A tyrosine on one of the target's helices lies where the starting nanobody's CDR1 and CDR3 loops meet, offering them a ring to lean against and a hydroxyl for hydrogen bonding. The target is a baseplate protein J-like domain-containing protein from Mesorhizobium, and the sequence used here may be just one domain of it.

Target sequence: MKTHFMLEVRGFNAGETDIRDRLARDPILAADPQLAYVYEAVYEAVYDNPDGLKYCAVLCIGHADRVPAGSEDNRRAEEEKAAQERADNARSWILEMVNDLAYSAGYSPQQDWPNVERAVAYQVGVGAASLATPPGTLSAGLKNRRVEIVIAGVNVDVIDTYDDQKFVLGV

Starting nanobody (VHH): EVQLVESGGGLVQTGGSLRLSCTASGSISRFALMGWYRQVPGTQYELVAGITTLGRTDYEDSVKGRFTISRDNAKNTLYLQMNSLKPEDTGMYYCAGQNYVTIKRSWGQGTQVTVSS

In silico complex, binder last:
Amino acid sequence: MKTHFMLEVRGFNAGETDIRDRLARDPILAADPQLAYVYEAVYEAVYDNPDGLKYCAVLCIGHADRVPAGSEDNRRAEEEKAAQERADNARSWILEMVNDLAYSAGYSPQQDWPNVERAVAYQVGVGAASLATPPGTLSAGLKNRRVEIVIAGVNVDVIDTYDDQKFVLGV
Amino acid sequence: EVQLVESGGGLVQTGGSLRLSCTASGSISRFALMGWYRQVPGTQYELVAGITTLGRTDYEDSVKGRFTISRDNAKNTLYLQMNSLKPEDTGMYYCAGQNYVTIKRSWGQGTQVTVSS
């Protein structure tokens, strides 16, 4: 059975694109139990997977706020760059989880890593094409500058438990 | 930075029991995975028993049924109950926690467990 949940991290400052930096400056957010569901899904697929039958796929979607000034081409390029960097950094963060868990299980880069292939991550930046709220205020910018993490899986208990749910953190 | 301090190690005869404790200087909910590790001589650390924030546990095959990991979030303490101890359980046991943000482990300094024949 295929299931999924979504986690959205909001509250990136203008110019801030790394989810790890976003989390580091907000210790309460970094300790939020809903953030643990992402790690738990990767843990199940990579570490707690003796039969190799668990799979998870993680899609990291980066978003930007509307840039208010400049030519249309320059504004669109700036929005697309910020969104793509947020997506790239979020994927990098997920891959760090995968690699660390594989290493903890006794795998190394010089050996076959069968369960590392059971958690895959992708990224896409969508610029300012999908705003969470109408732009124009500081508050709106903090809601629009965000990363969505879609976690889909097969035989992954935490994903089955929270199927079809979306958790919004950070603002 | 959260500090981890282990206690409860010692010398025990085969068949005996020990309870290891790991007390954190702050909230353990920031750790994605906490666990007890044993250093394999000449190699890296192996996870003996682990517990995630959501309570999923995992155990090395050689200790399944004999060891129980648990945590007390209110006291910021991780435990390892070690029963039916064997000489091959002898080693230095380390408490560690993996931070959600850095994916790096915070380590204690270890507690020695020695199981005599």
């Amino acid at each position: 059975m295929k299931t999924h949940f979504m986690l959205e991290v909001r509250g990136f400052n203008a110019g801030e694109t790394d989810i790890r930096d976003r989390l580091a400056r907000d210790p309460i957010l970094a300790a939020d139990p809903q953030l643990a569901y992402v790690y738990e899904a990767v843990y199940e697929a990579v570490y707690d997977n003796p039969d190799g039958l668990k799979y998870c796929a993680v899609l990291c979607i980066g978003h930007a706020d509307r840039v208010p000034a400049g030519s249309e081409d320059n504004r669109r390029a700036e929005e697309e760059k910020a969104a793509q960097e947020r997506a790239d950094n979020a994927r990098s963060w997920i891959l760090e989880m995968v690699n660390d868990l594989a290493y903890s299980a006794g795998y190394s880069p010089q050996q076959d890593w069968p369960n590392v292939e059971r958690a895959v991550a992708y990224q896409v930046g969508v610029g300012a094409a999908s705003l969470a709220t109408p732009p124009g205020t500081l508050s709106a910018g903090l809601k629009n500058r965000r990363v969505e993490i879609v976690i889909a899986g097969v035989n992954v208990d935490v994903i089955d438990t929270y199927d079809d749910q979306k958790f919004v953190l950070g603002v | 930075e959260v500090q981890l301090v282990e206690s409860g190690g010692g010398l025990v005869q085969t068949g005996g029991s020990l309870r290891l404790s790991c007390t954190a200087s702050g909230s353990i909910s920031r750790f994605a995975l906490m666990g007890w590790y044993r250093q394999v001589p000449g190699t890296q650390y192996e996870l003996v028993a682990g517990i995630t924030t959501l309570g999923r546990t995992d155990y090395e095959d050689s200790v399944k049924g004999r060891f129980t990991i648990s945590r007390d979030n209110a006291k910021n303490t991780l435990y390892l109950q070690m029963n039916s101890l064997k000489p091959e359980d002898t080693g230095m046991y380390y408490c560690a926690g993996q931070n959600y943000v850095t994916i790096k482990r915070s380590w204690g300094q270890g507690t020695q467990v020695t199981v005599s024949s």

Every structure and binding effect described here is a computed prediction, not a measurement. Residues are numbered sequentially along each chain, not by an antibody scheme.

That tyrosine is the target's Y39. It shares a helical stretch with A36, E40, Y43, E44 and Y47, which are contacted by the binder's CDR2. CDR3 reaches across to a second stretch running from the target's W93 through D100 to S104.

The first design makes the mutation R105→K in CDR3. The binder's arginine forms a salt bridge with the target's D100 and a hydrogen bond to its S104. Predicted binding is reduced, and the starting design is kept. Lysine makes both of the same interactions, so the contacts do not explain the loss. Its single amino group may meet these partners less well than arginine's broad guanidinium group does in this setting.

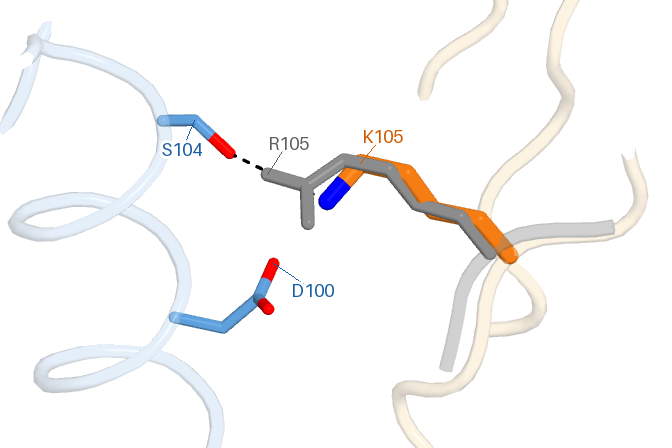
R105→K beside the target's D100 and S104, with the old side chain in gray, the new one in orange and the target's residues in blue. Here and below, any dashes link polar atoms that lie close in one sampled model; the text counts only contacts that most of the models share.

Next comes Q98→T, also in CDR3, replacing a glutamine that hydrogen bonds to the target's Y39 and D100. The calculation favors the mutation, and this becomes the best design so far. Threonine makes neither hydrogen bond and simply rests against Y39. A long, flexible, polar side chain pays to shed water and hold still, and glutamine's bonds may not have repaid that cost.

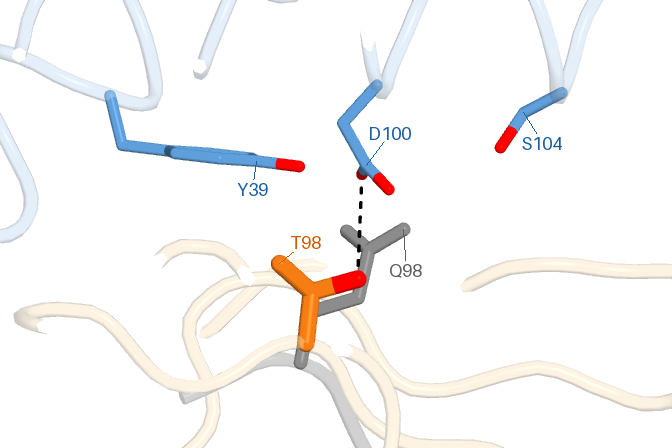
Q98→T with the target's Y39, D100 and S104.

With T98 carried forward, T52→K alters CDR2, where the threonine hydrogen bonds to the target's E40 and lies against both E40 and Y43. This design ranks lower and is set aside. Lysine still touches both residues, but it loses the hydrogen bond and forms no salt bridge in its place. Nearby, the binder's R56 loses its salt bridge with the target's E44, and L54 loses contact with E40. New hydrogen bonds from the binder's T53 backbone to E40 and from its D58 to Y43 evidently do not compensate. The long side chain probably disturbs a close fit, even though its charge looks suited to this acidic patch.

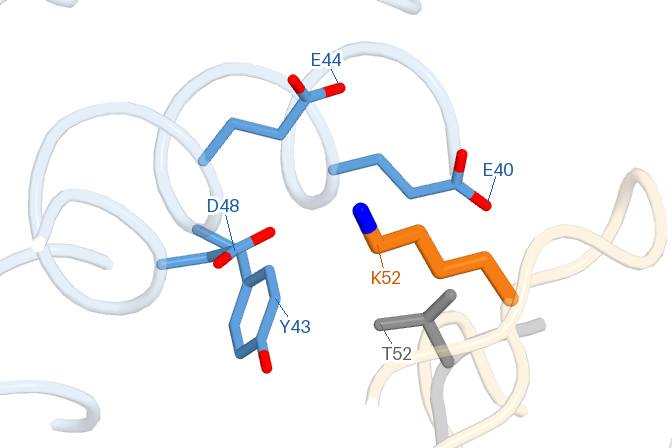
T52→K among the target's E40, Y43, E44 and D48.

The mutation R105→Q exchanges the arginine that pairs with the target's D100 and S104 for a neutral amide. The result is a large predicted loss, and arginine stays. The variant cannot be placed on the target with confidence, so there are no new contacts to interpret. Glutamine can donate hydrogen bonds but cannot form a salt bridge, which suggests that the charge matters here.

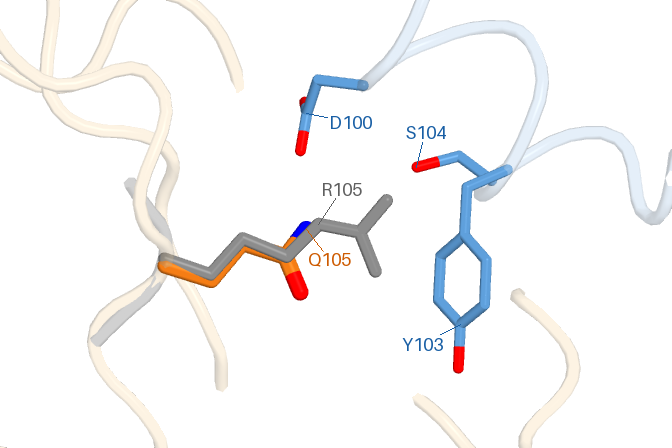
R105→Q laid onto the earlier design's pose, near the target's D100, Y103 and S104.

In T98→L, a larger, nonpolar side chain replaces the binder threonine that rests on the target's Y39. Predicted binding is essentially unchanged, so the best design so far keeps T98. Leucine touches the target's D100 as well as Y39. Elsewhere, the binder's L47 loses contact with the target's Y47, and the binder's D58 is no longer close to the like charge of the target's D48. These shifts may offset one another, or each may matter little.

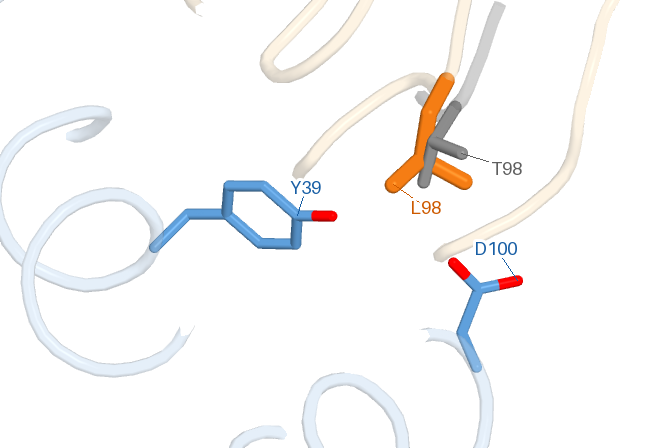
T98→L with the target's Y39 and D100.

R105→F puts an aromatic ring in place of the binder's charged partner for the target's D100 and S104. This is expected to reduce affinity sharply, and it is not adopted. No reliable bound arrangement emerges. Phenylalanine has bulk but offers neither a charge for the aspartate nor a hydrogen-bond donor for the serine, so size alone seems a poor substitute.

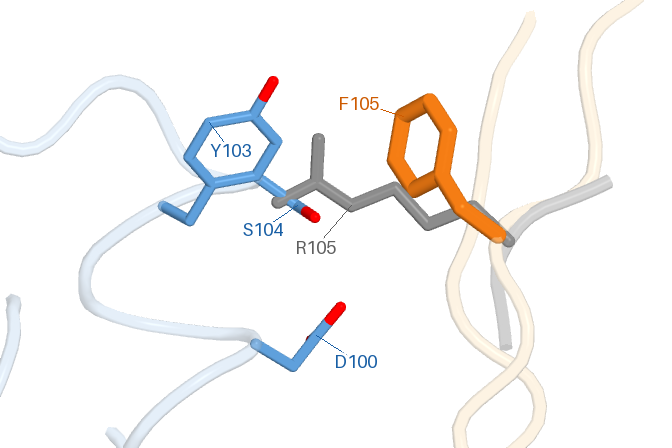
R105→F near the target's D100, Y103 and S104.

Back in CDR2, R56→L replaces an arginine that forms salt bridges with the target's E40, E44, D48 and D157. It also lies along E40, Y43 and E44, and sits close to the target's positively charged K54. The calculation disfavors the mutation, leaving R56 in place. Leucine retains only a contact with E44, while the binder's T53 gains a backbone hydrogen bond to E40. Any relief from repulsion by K54 is probably outweighed by leaving the acidic cluster without its counter-charge.

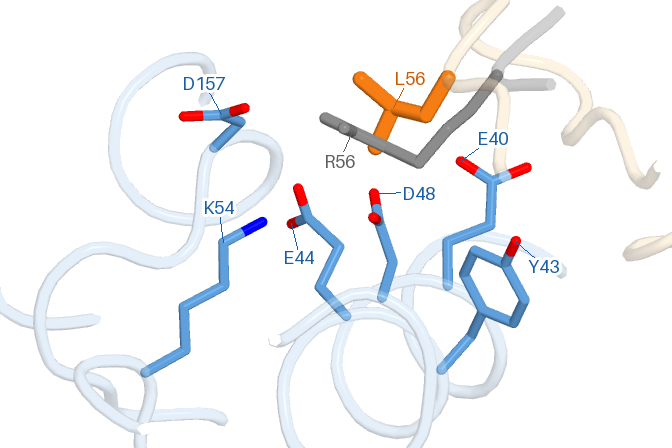
R56→L with the target's E40, Y43, E44, D48, K54 and D157.

T98→V swaps the hydroxyl of the threonine beside the target's Y39 for a methyl group, keeping nearly the same shape. The design ranks about level with the best design so far, which stands. Valine contacts both Y39 and the target's D100. The threonine hydroxyl appears to be dispensable, and the added nonpolar contact brings no clear return.

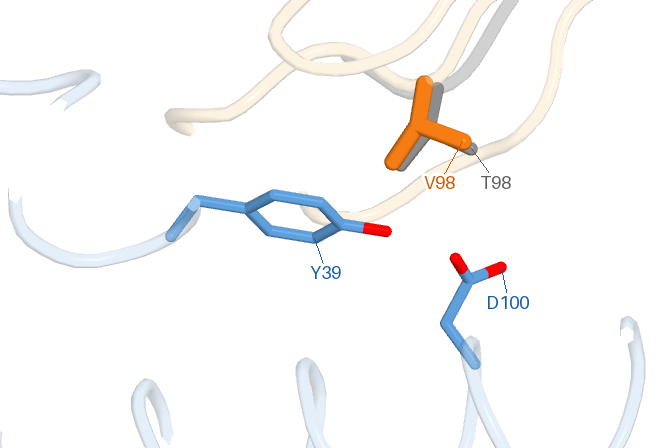
T98→V beside the target's Y39 and D100.

T98→S makes the complementary change, keeping the hydroxyl and removing the methyl group from the residue that leans on the target's Y39. There is no appreciable predicted gain or loss, and threonine is retained. Serine gives up the Y39 contact and hydrogen bonds to the target's D100, while the binder's framework Q44 now touches the target's G106 and bonds to its backbone. Threonine, leucine, valine and serine thus perform alike despite their different sizes and contacts. The earlier gain probably owes more to removing glutamine than to any special property of threonine.

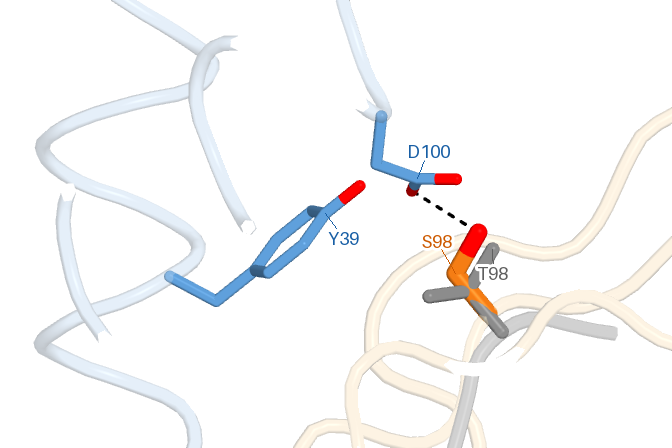
T98→S beside the target's Y39 and D100.

In CDR1, A32→L enlarges a small binder residue that sits against the target's Y39. Predicted binding is reduced, so alanine remains. Leucine contacts the same tyrosine and reaches nothing new. The binder's V101 loses contact with the target's A30, although its L54 gains a backbone hydrogen bond to the target's E40 and its T98 touches D100. With changes appearing in both other loops, a plausible reading is that the extra bulk nudges the nanobody into a less comfortable fit.

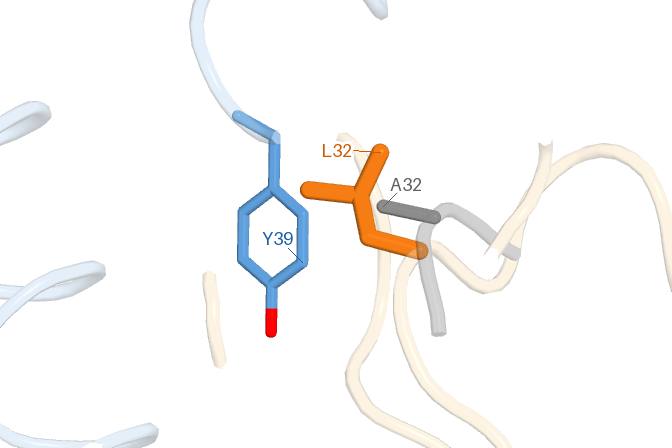
A32→L against the target's Y39.

R105→I places a branched hydrocarbon where the binder's arginine engages the target's D100 and S104. The design ranks far lower and is dropped. Its position on the target is too uncertain to describe. Like glutamine and phenylalanine, isoleucine has no charge with which to pair with D100, and that shared lack is the simplest explanation.

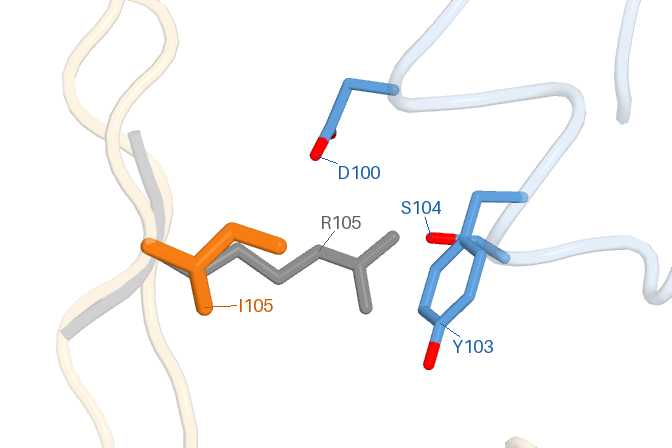
R105→I laid onto the earlier design's pose, near the target's D100, Y103 and S104.

The mutation Y100→Q changes a CDR3 tyrosine that, in the best design so far, lies against the target's L35 and A36 and makes a backbone hydrogen bond to its W93. Predicted binding is greatly improved, and the design carrying T98 and Q100 takes the lead. Glutamine keeps the L35 contact and hydrogen bonds to the backbone of the target's A30 and D32, while the binder's T98 comes into contact with the target's D100. Where a helix gives way to a loop, backbone groups are often left without partners, and a slender amide may satisfy them better than a bulky ring can. Compare position 98, where the calculation preferred to lose a glutamine: the value of a side chain depends on what surrounds it.

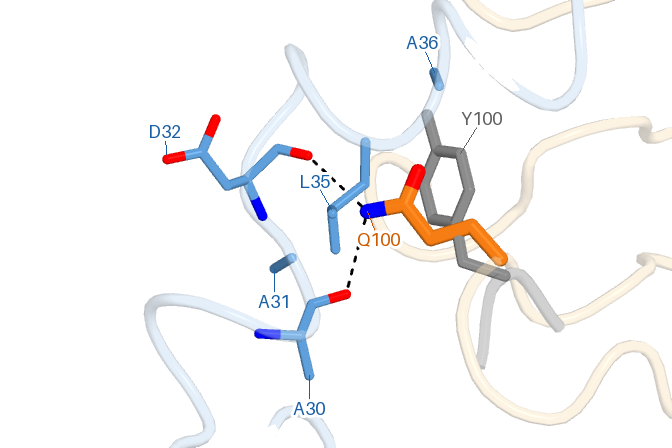
Y100→Q with the target's A30, A31, D32, L35 and A36.

On this new background, T52→S trims the methyl group from the CDR2 threonine that hydrogen bonds to the target's E40 and nestles against E40 and Y43. The outcome is a predicted loss, and T52 is kept. Serine preserves the hydrogen bond but no longer fits snugly against either residue. The binder's R56 also loses its close packing against the target's D48, while the binder's I103 gains a contact with Y39. Taken with the lysine result, this suggests that the position needs both parts of threonine, the hydroxyl to bond and the methyl to fill space.

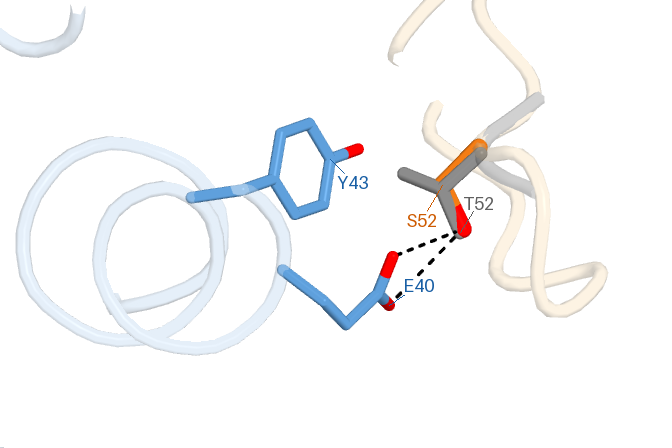
T52→S with the target's E40 and Y43.

R105→V shortens the binder's arginine, which now forms a salt bridge with the target's D100, hydrogen bonds to the D100 backbone and to S104, and lies against the target's Y103. The calculation strongly disfavors this design, so it is discarded. Once again no trustworthy complex is predicted. Valine is short and uncharged, and Q100 apparently cannot make up for the missing ion pair.

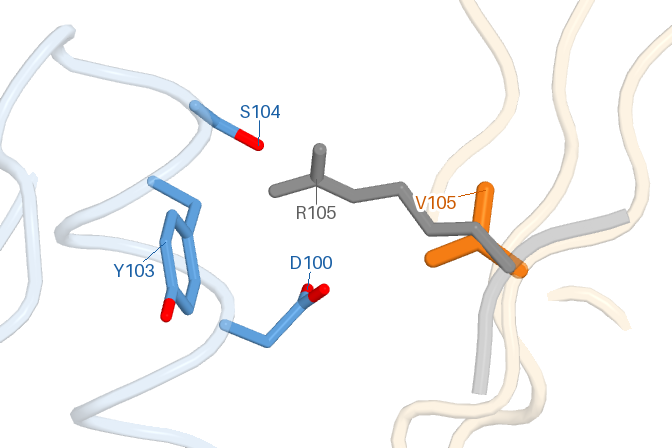
R105→V laid onto the earlier design's pose, near the target's D100, Y103 and S104.

R105→K is then made on the design carrying T98 and Q100, replacing the same arginine with its contacts to the target's D100, Y103 and S104. Here the mutation is expected to enhance affinity, and it is carried forward. Lysine keeps the salt bridge, the S104 hydrogen bond and the Y103 contact. The bond to the D100 backbone disappears, as does a contact between the binder's L54 and the target's V158, so the contacts give no clear reason for the gain. The same mutation ranked lower in the starting design. The changes at 98 and 100 may have reseated CDR3 in a way that suits lysine, but these designs cannot separate their roles.

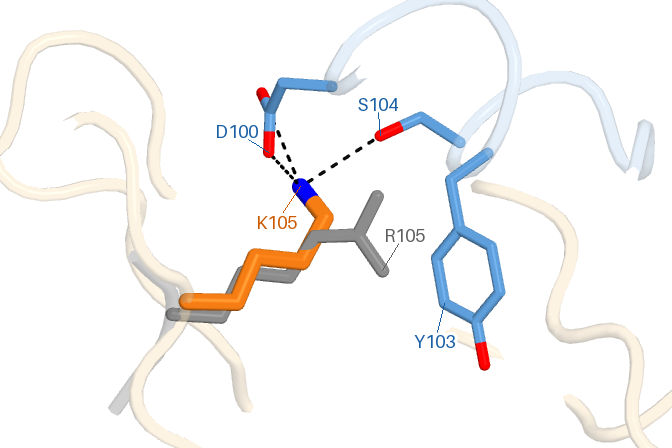
R105→K with the target's D100, Y103 and S104.

The best design overall combines Q98→T, Y100→Q and R105→K. Its predicted binding is far better than that of the starting nanobody, and its interface is modelled with confidence.

Final sequence: EVQLVESGGGLVQTGGSLRLSCTASGSISRFALMGWYRQVPGTQYELVAGITTLGRTDYEDSVKGRFTISRDNAKNTLYLQMNSLKPEDTGMYYCAGTNQVTIKKSWGQGTQVTVSS

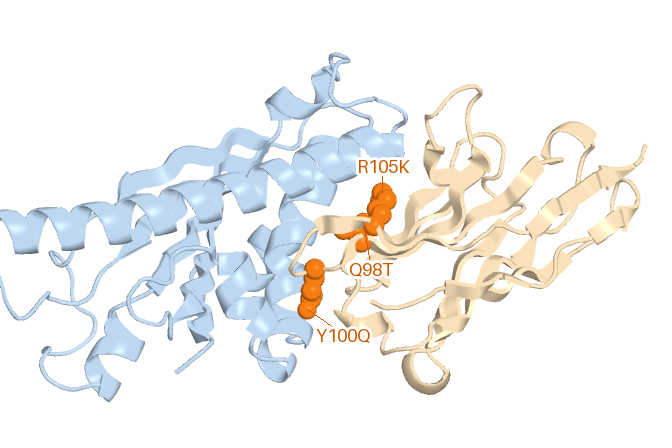
The whole final complex, with the target in pale blue, the binder in pale orange and the side chains that differ from the start as orange spheres.

Against this target, the predictions favor above all a positive charge at binder position 105, facing the target's D100 and S104. Every neutral replacement tried there brings a large predicted loss, whereas the choice between lysine and arginine depends on the rest of CDR3. They also strongly favor glutamine over tyrosine at position 100, where it can bond to the target's backbone at A30 and D32. In CDR2 they favor arginine at 56 for the acidic cluster of E40, E44, D48 and D157, and threonine at 52 to fit against E40 and Y43. Beside the target's Y39, a small alanine is preferred at binder position 32, while position 98 accepts threonine, serine, valine or leucine.

Other contacts support the final model but were never varied. The binder's L33 meets the target's Y39 and Y43, its V101 meets R20, L23, A24 and A30, and its I103 meets W93, E96, M97 and D100. Its framework residues Y37, Y45, L47 and W107 gather around the target's Y103 and S104. The calculations argue against removing the charge at 105 or 56, replacing the threonine at 52 with something longer or smaller, adding bulk at 32, and restoring glutamine at 98 or tyrosine at 100.